Designing a nanobody against a DUF6538 domain-containing protein

A surface that mixes hydrophobic side chains with charges of both signs poses a chemical problem: a binder must cover the greasy parts without stranding the charged ones away from water. This site, on a DUF6538 domain-containing protein from Aquitalea sp. LB_tupeE, is such a surface. All structures and binding effects here are model predictions, and experiments might show otherwise.

Target sequence: MSKTAHVVRRGAVYYYRLRVPADLLEHYGKDEIIFSLKTKDAAEAKLKAADEGLRLQGEFSVLRQAMKANLVSGLTP

Starting nanobody: QVQLQESGGGLVQPGGSLRLSCAASGSISGILLMGWYRQAPGKQRELVAAIFSRGPTYYADSVKGRFTISRDNAKNTVYLQMNSLKPEDTAVYYCTAREFDDYDPYWGQGTQVTVSS

Here is the predicted structure of the unmutated complex.
């Protein structure tokens, strides 16, 4: 049985943890996104993690679309 | 904590222009992304434009070529220049921001934009 995806416990508090996709690494500046879910309750953590996961996937999609648009507009190093 | 204050909304005729501003203040550790959502009555809130700290900008297809998002990092302020406005752009426009180390987004109170002849 898999555990709640991307949820880790640090002491009494639950955290969201996700490896940054390779194509987005330079924009985030880190290998992982990790932040507190601000709860000591496992059931609440599960719900918050599902919400945060959906938001983060949307953010990745928006960033990827923005990267494509900027390449087309002639942004060159 | 970050507070967001929008300004620049109003009533304008079709074909007109408005410039929205959103100033971020408070205890700011680093903003990854700022952007604008809009919501018309009876419709879902939609992302209009966003700007990431490293430069990439995003525009919804419905506003490409007419709206420009920009950011003044010294003032922690994002702008939305809205040109060639149409009645379908009528909505409440909400500023949003997200910090690098805090996934919870911040929202402004919204500013009304009305495009009517």

Numbering is sequential along each chain, with no antibody scheme. Mutations always refer to the binder, and each step began from the running best.

Step 1. L32K in CDR1 was combined with R54K and T57S in CDR2. L32 had packed on target Y28, R54 lay against target E26 and H27 and hydrogen-bonded to the E26 backbone, and T57 grazed target A66 and N70. Given these mutations, the model expected diminished binding. No reliable pose emerged, though lysine plausibly suited an aromatic neighbor less well than leucine.

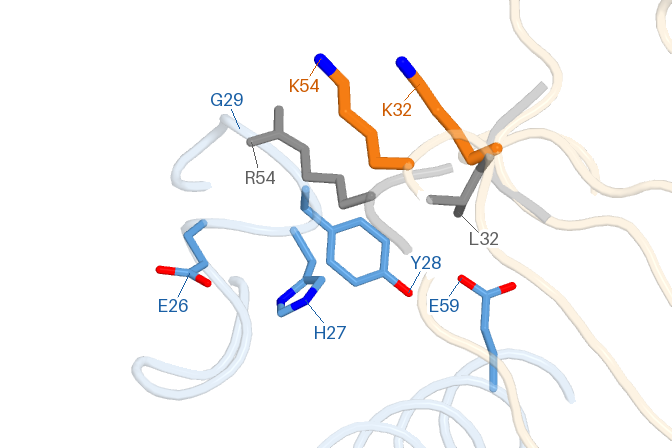
R54K and L32K overlaid on the earlier pose near target E26, H27 and Y28, with old side chains gray, new ones orange and target residues blue. Only one of the repeated predictions is pictured each time, with dashes for its possible hydrogen bonds; the text follows the consensus of the predictions, so the two can differ.

Step 2. R54H and T57W revisited the same CDR2 positions, while D104W replaced a CDR3 aspartate that paired with target K38 but sat near the like-charged target E52. This variant was a weaker predicted binder than the running best. Its placement was uncertain, and tryptophan could not have kept the salt bridge.

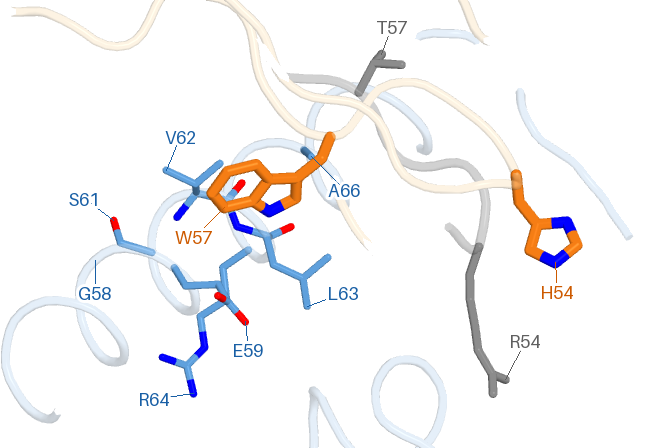
R54H and T57W overlaid on the earlier pose near target V62, L63 and A66.

Step 3. L32P and Y103I altered residues resting on target Y28 and F35, respectively. With both applied, predicted binding went down. The model found no convincing pose; proline may have distorted CDR1, or isoleucine may have covered F35 poorly.

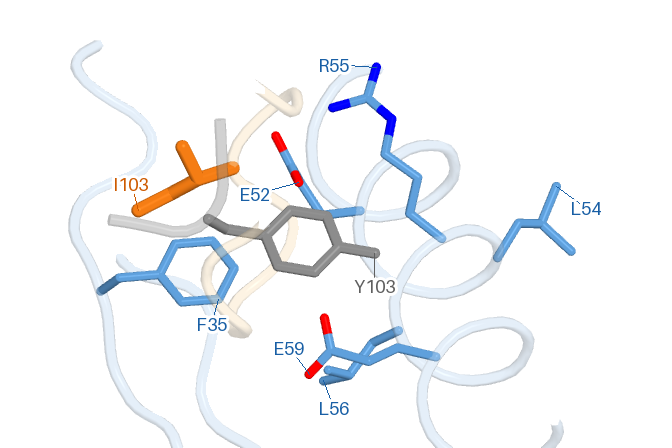
Y103I overlaid on the earlier pose near target F35, R55 and L56.

Step 4. R54T shortened the side chain beside target E26 and H27, and T57M lengthened the one skimming target A66 and N70. The model expected improved binding, and both were carried forward. T54 packed on and hydrogen-bonded to H27, binder P56 gained contact with target M67, and M57 remained peripheral. The contacts pointed to threonine's compact, polar side chain, although it was not tested alone.

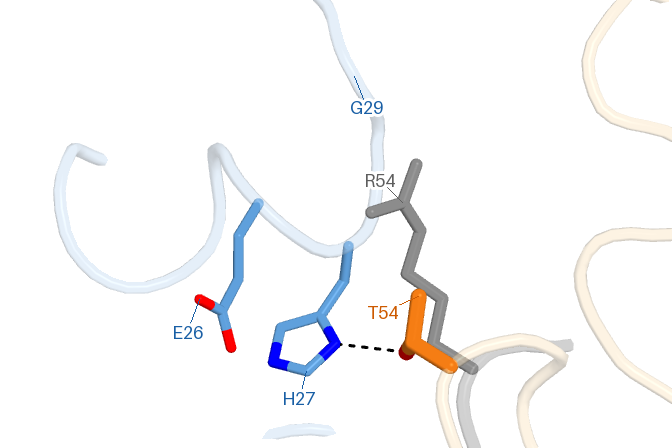
R54T with target E26, H27 and G29.

Step 5. P56H and Y58G changed a proline nestled against target H27, L63, A66 and M67 and a tyrosine lying on target V62 and Q65. The variant was predicted to bind more weakly than the running best. H56 hydrogen-bonded to target H27 and N70, but the pose shifted and G58 offered little surface. Binder F52 left V62, and binder T54 lost its hydrogen bond. The new polar contacts apparently could not repay the lost packing.

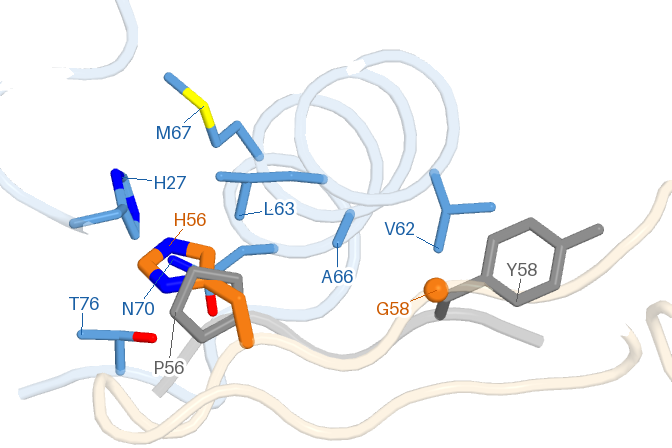
P56H and Y58G with target H27, V62, A66 and N70.

Step 6. D101Y replaced the salt-bridge partner of target K30, and P105R replaced a proline brushing target R55. Modelled binding fell. Without a dependable pose, one could only suspect the lost ion pair or repulsion between the two arginines.

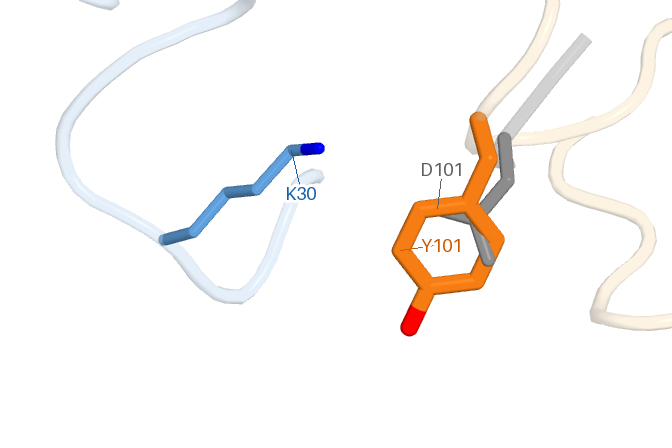
D101Y with target K30.

Step 7. F100I and P105D changed two lightly engaged residues: F100 near target H27, Y28 and K30, and P105 near target R55. Given this pair, expected binding improved, and it joined the running best. D105 formed a salt bridge with R55, and the I100 backbone hydrogen-bonded to K30. Binder D101 lost its bridge to K30, while binder D104 paired with target K38, clear of target E52. Better charge matching along CDR3 was a likely contributor.

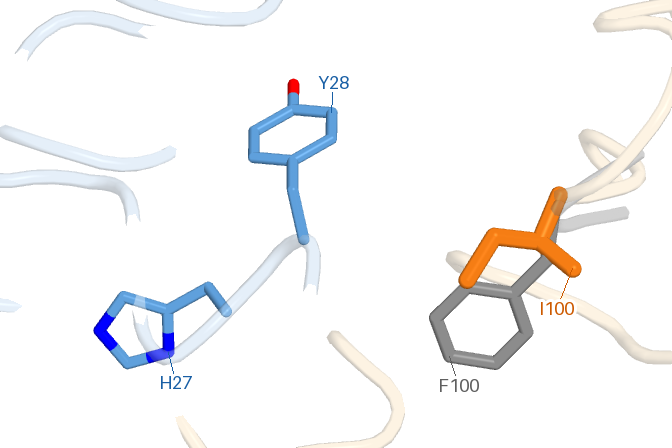
F100I with target H27 and Y28.

Step 8. P56N and M57Y altered the proline on target H27, L63, A66 and M67 and its loosely engaged neighbor. The variant was a far weaker predicted binder than the running best. It could not be placed confidently, perhaps because asparagine lacked proline's rigidity and nonpolar surface.

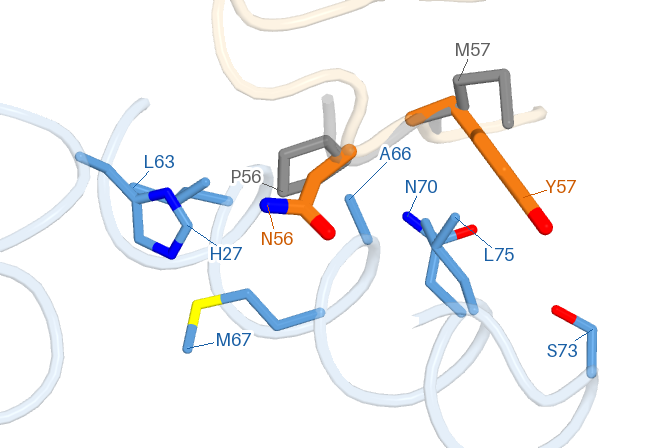
P56N and M57Y overlaid on the earlier pose near target H27, L63, A66 and N70.

Step 9. L32F, D101N and Y103R came together. L32 had touched target Y28, D101 now only grazed target I34 and F35, and Y103 covered target Y28, I33, F35 and L56. Predicted binding went up sharply, making this the running best. F32 reached both Y28 and target E59, and N101 hydrogen-bonded to target K30. R103 still packed on F35, formed a salt bridge with E59 and made a backbone hydrogen bond with target R55, despite their like charges. Arginine's long stem and charged tip seemed suited to this mixed patch, but the gain belonged to all three mutations jointly.

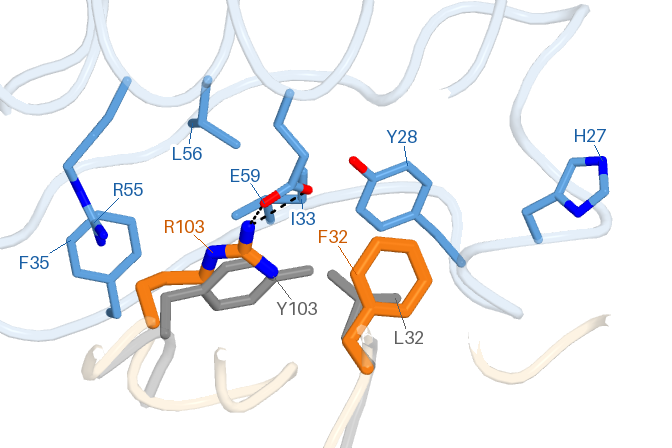
Y103R and L32F with target Y28, F35, R55 and E59.

Step 10. M57V shortened a residue at the fringe of target A66, A69 and N70, and N101E changed the hydrogen-bond partner of target K30. The model expected essentially unaltered binding, so neither was kept. V57 stayed marginal, and E101 formed a salt bridge with K30. An exposed ion pair may be worth little more than a hydrogen bond, since water competes for both charges.

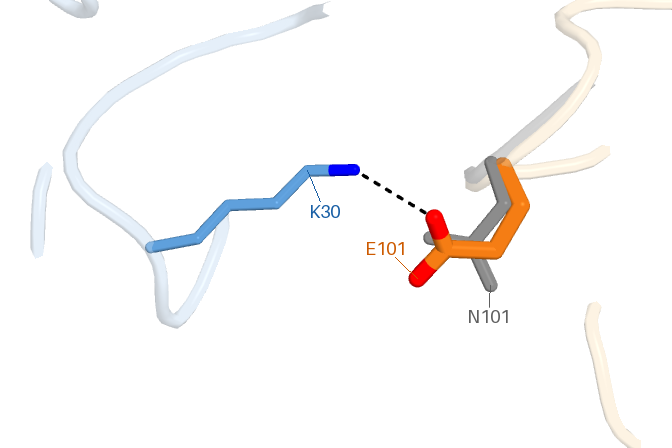
N101E with target K30.

Step 11. L33R replaced a leucine packed against target E59, and T54V removed the hydroxyl from the threonine bonded to target H27. This variant was predicted to be much weaker than the running best, and had no trustworthy pose. Valine could not supply a side-chain hydrogen bond, and another arginine may have crowded E59, already paired with binder R98 and R103.

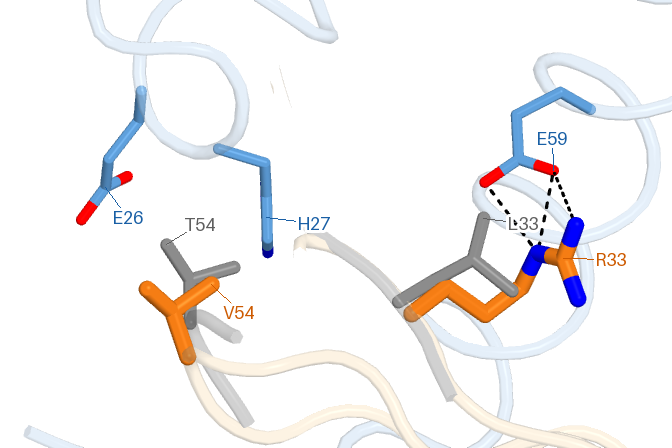
T54V and L33R with target E26, H27 and E59.

Step 12. F52Y added a hydroxyl to the ring lying on target V62, L63 and A66, while M57Q changed the fringe position. Modelled binding dropped steeply. The pose was unresolved, but burying a hydroxyl on that hydrophobic patch could have been costly.

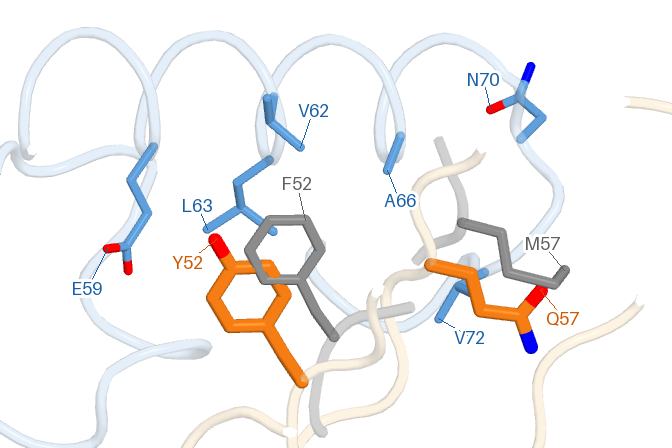
F52Y and M57Q with target V62, L63, A66 and N70.

Step 13. L33F, F52N and R98N altered, respectively, the packing on target E59, the cover over target V62, L63 and A66, and a salt bridge to E59. Given all three, the model expected greatly diminished binding and offered no firm pose. Giving up both an aromatic contact and an ion pair was a plausible cause.

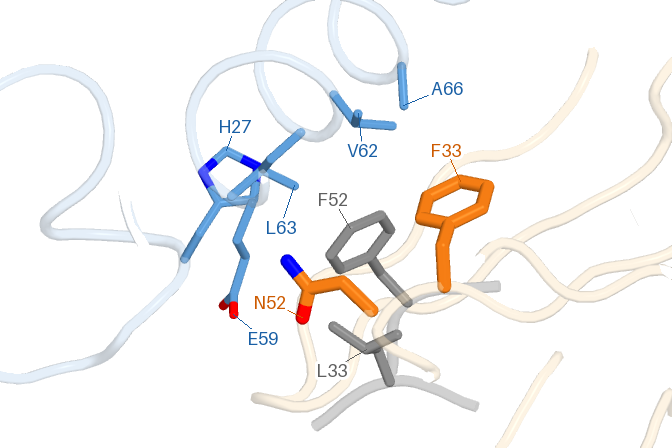
F52N and L33F with target E59, V62, L63 and A66.

Step 14. M57I and D102P changed residues that only skimmed the target, D102 at F35, while R103Y reverted the arginine contacting target F35, R55 and E59. The variant was a weaker predicted binder than the running best. Y103 packed on target I33, F35 and L56 and hydrogen-bonded to E59, but could not form a salt bridge. I57 stayed marginal and P102 made no lasting contact. Binder L33 left E59 and binder D104 lost target K38, so the cost may have been spread across several positions.

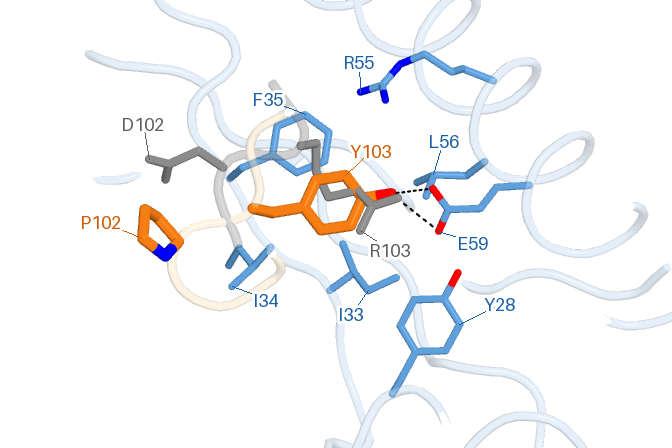
R103Y and D102P with target I33, F35, L56 and E59.

Step 15. R103Y, again replacing the arginine paired with target E59, was combined with L33I at the leucine packed on E59. Predicted binding went far down. I33 kept that packing, and Y103 spread over target Y28, K30, I33, F35 and L56. Broader contact apparently did not replace the salt bridge, although isoleucine's branching could also have hurt.

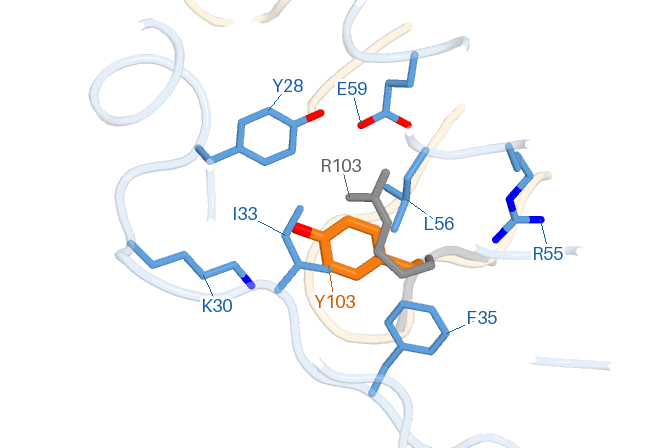
R103Y with target Y28, F35, R55 and E59.

Step 16. P56V replaced the proline on target H27, L63 and A66, and D105N neutralized the partner of target R55. The model expected greatly diminished binding and settled on no clear pose. A looser CDR2, the missing charge or both could have been responsible.

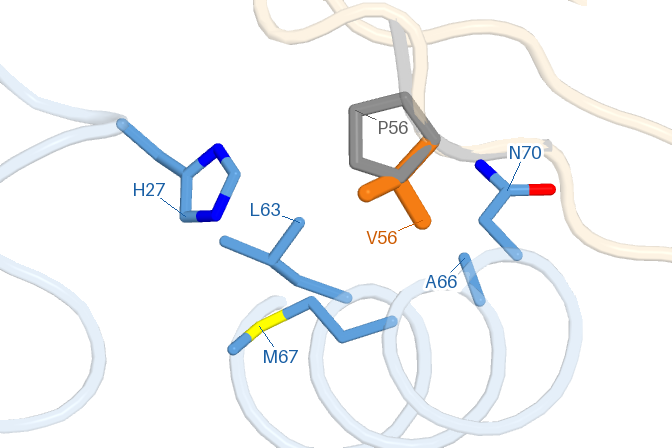
P56V overlaid on the earlier pose near target H27, L63 and A66.

Step 17. F32V shrank the side chain on target Y28 and E59, and F52W enlarged the one on target V62, L63 and A66. This variant was predicted to bind far more weakly than the running best. V32 lost E59, W52 lost A66, and binder R103 switched its salt bridge from target E59 to target E52. The two phenylalanines had probably fitted their spaces better.

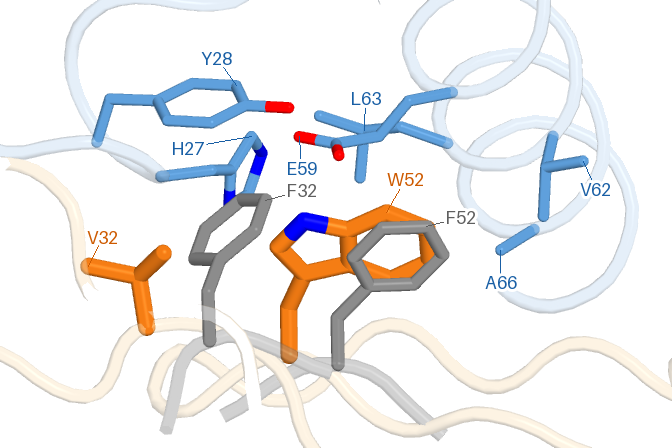
F52W and F32V with target Y28, E59, V62 and L63.

Step 18. F32E and F52W changed those same phenylalanines, while D104Y replaced the partner of target K38. Modelled binding fell sharply, with no credible pose. Glutamate near target E59 may have been repelled, adding to the loss of the K38 ion pair.

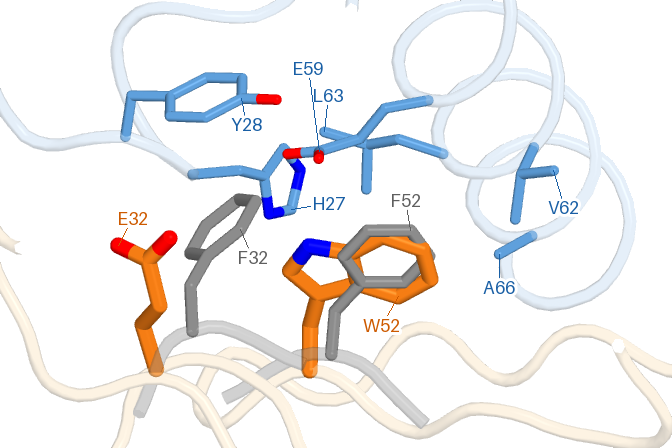
F52W and F32E with target Y28, E59, V62 and L63.

Step 19. F52Y and P56K changed the two residues sharing target L63 and A66. Given this pair, the model expected much weaker binding. No pose was well supported, but both mutations brought polar groups to a largely nonpolar patch.

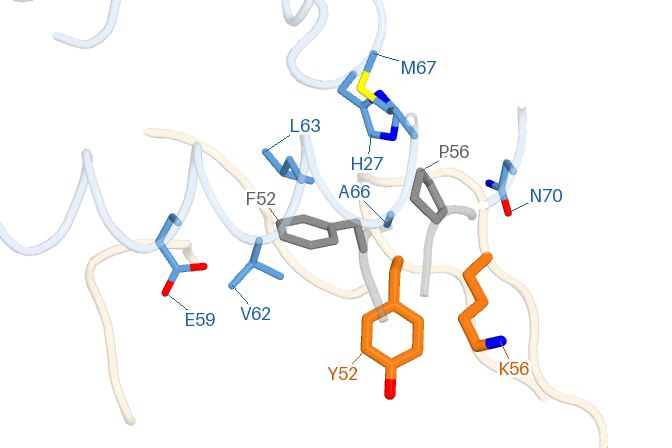
F52Y and P56K with target H27, V62, L63 and A66.

The best design overall came from step 9 and carried L32F, R54T, T57M, F100I, D101N, Y103R and P105D. It was predicted to bind far better than the start, with moderate confidence in its interface.

Final nanobody: QVQLQESGGGLVQPGGSLRLSCAASGSISGIFLMGWYRQAPGKQRELVAAIFSTGPMYYADSVKGRFTISRDNAKNTVYLQMNSLKPEDTAVYYCTAREINDRDDYWGQGTQVTVSS

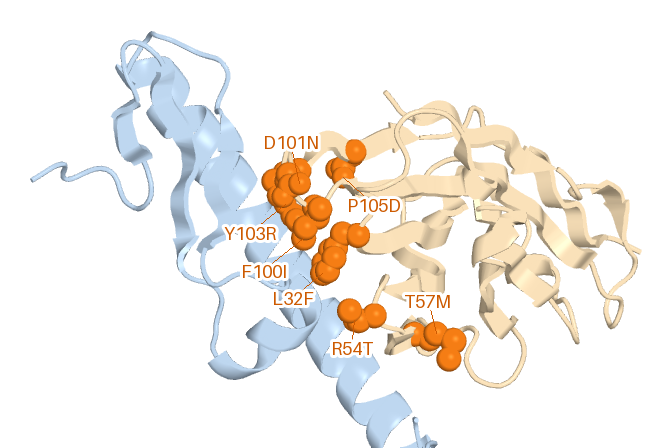
The final complex, with the target pale blue, the binder pale orange and side chains that differ from the start as orange spheres.

The predictions favor a close-fitting, hydrophobic cover over target V62, L63 and A66, supplied by binder F52, P56 and Y58 with framework L47. Beside it, they favor a small hydrogen-bonding residue, binder T54, at target H27, an aromatic F32 on target Y28, and L33 against target E59. The charged region calls for complementary partners: binder R98 and R103 for target E59, D104 for target K38, and D105 for target R55. Binder position 101 appeared to accept either asparagine or glutamate opposite target K30, while position 57 contributed little contact.

The predictions discourage polar or larger residues at binder position 52, replacing P56, putting a charge at 32 or 33, exchanging R103 for tyrosine, and removing the acids at 104 and 105. Because every step combined mutations, these preferences remain inferences about individual positions.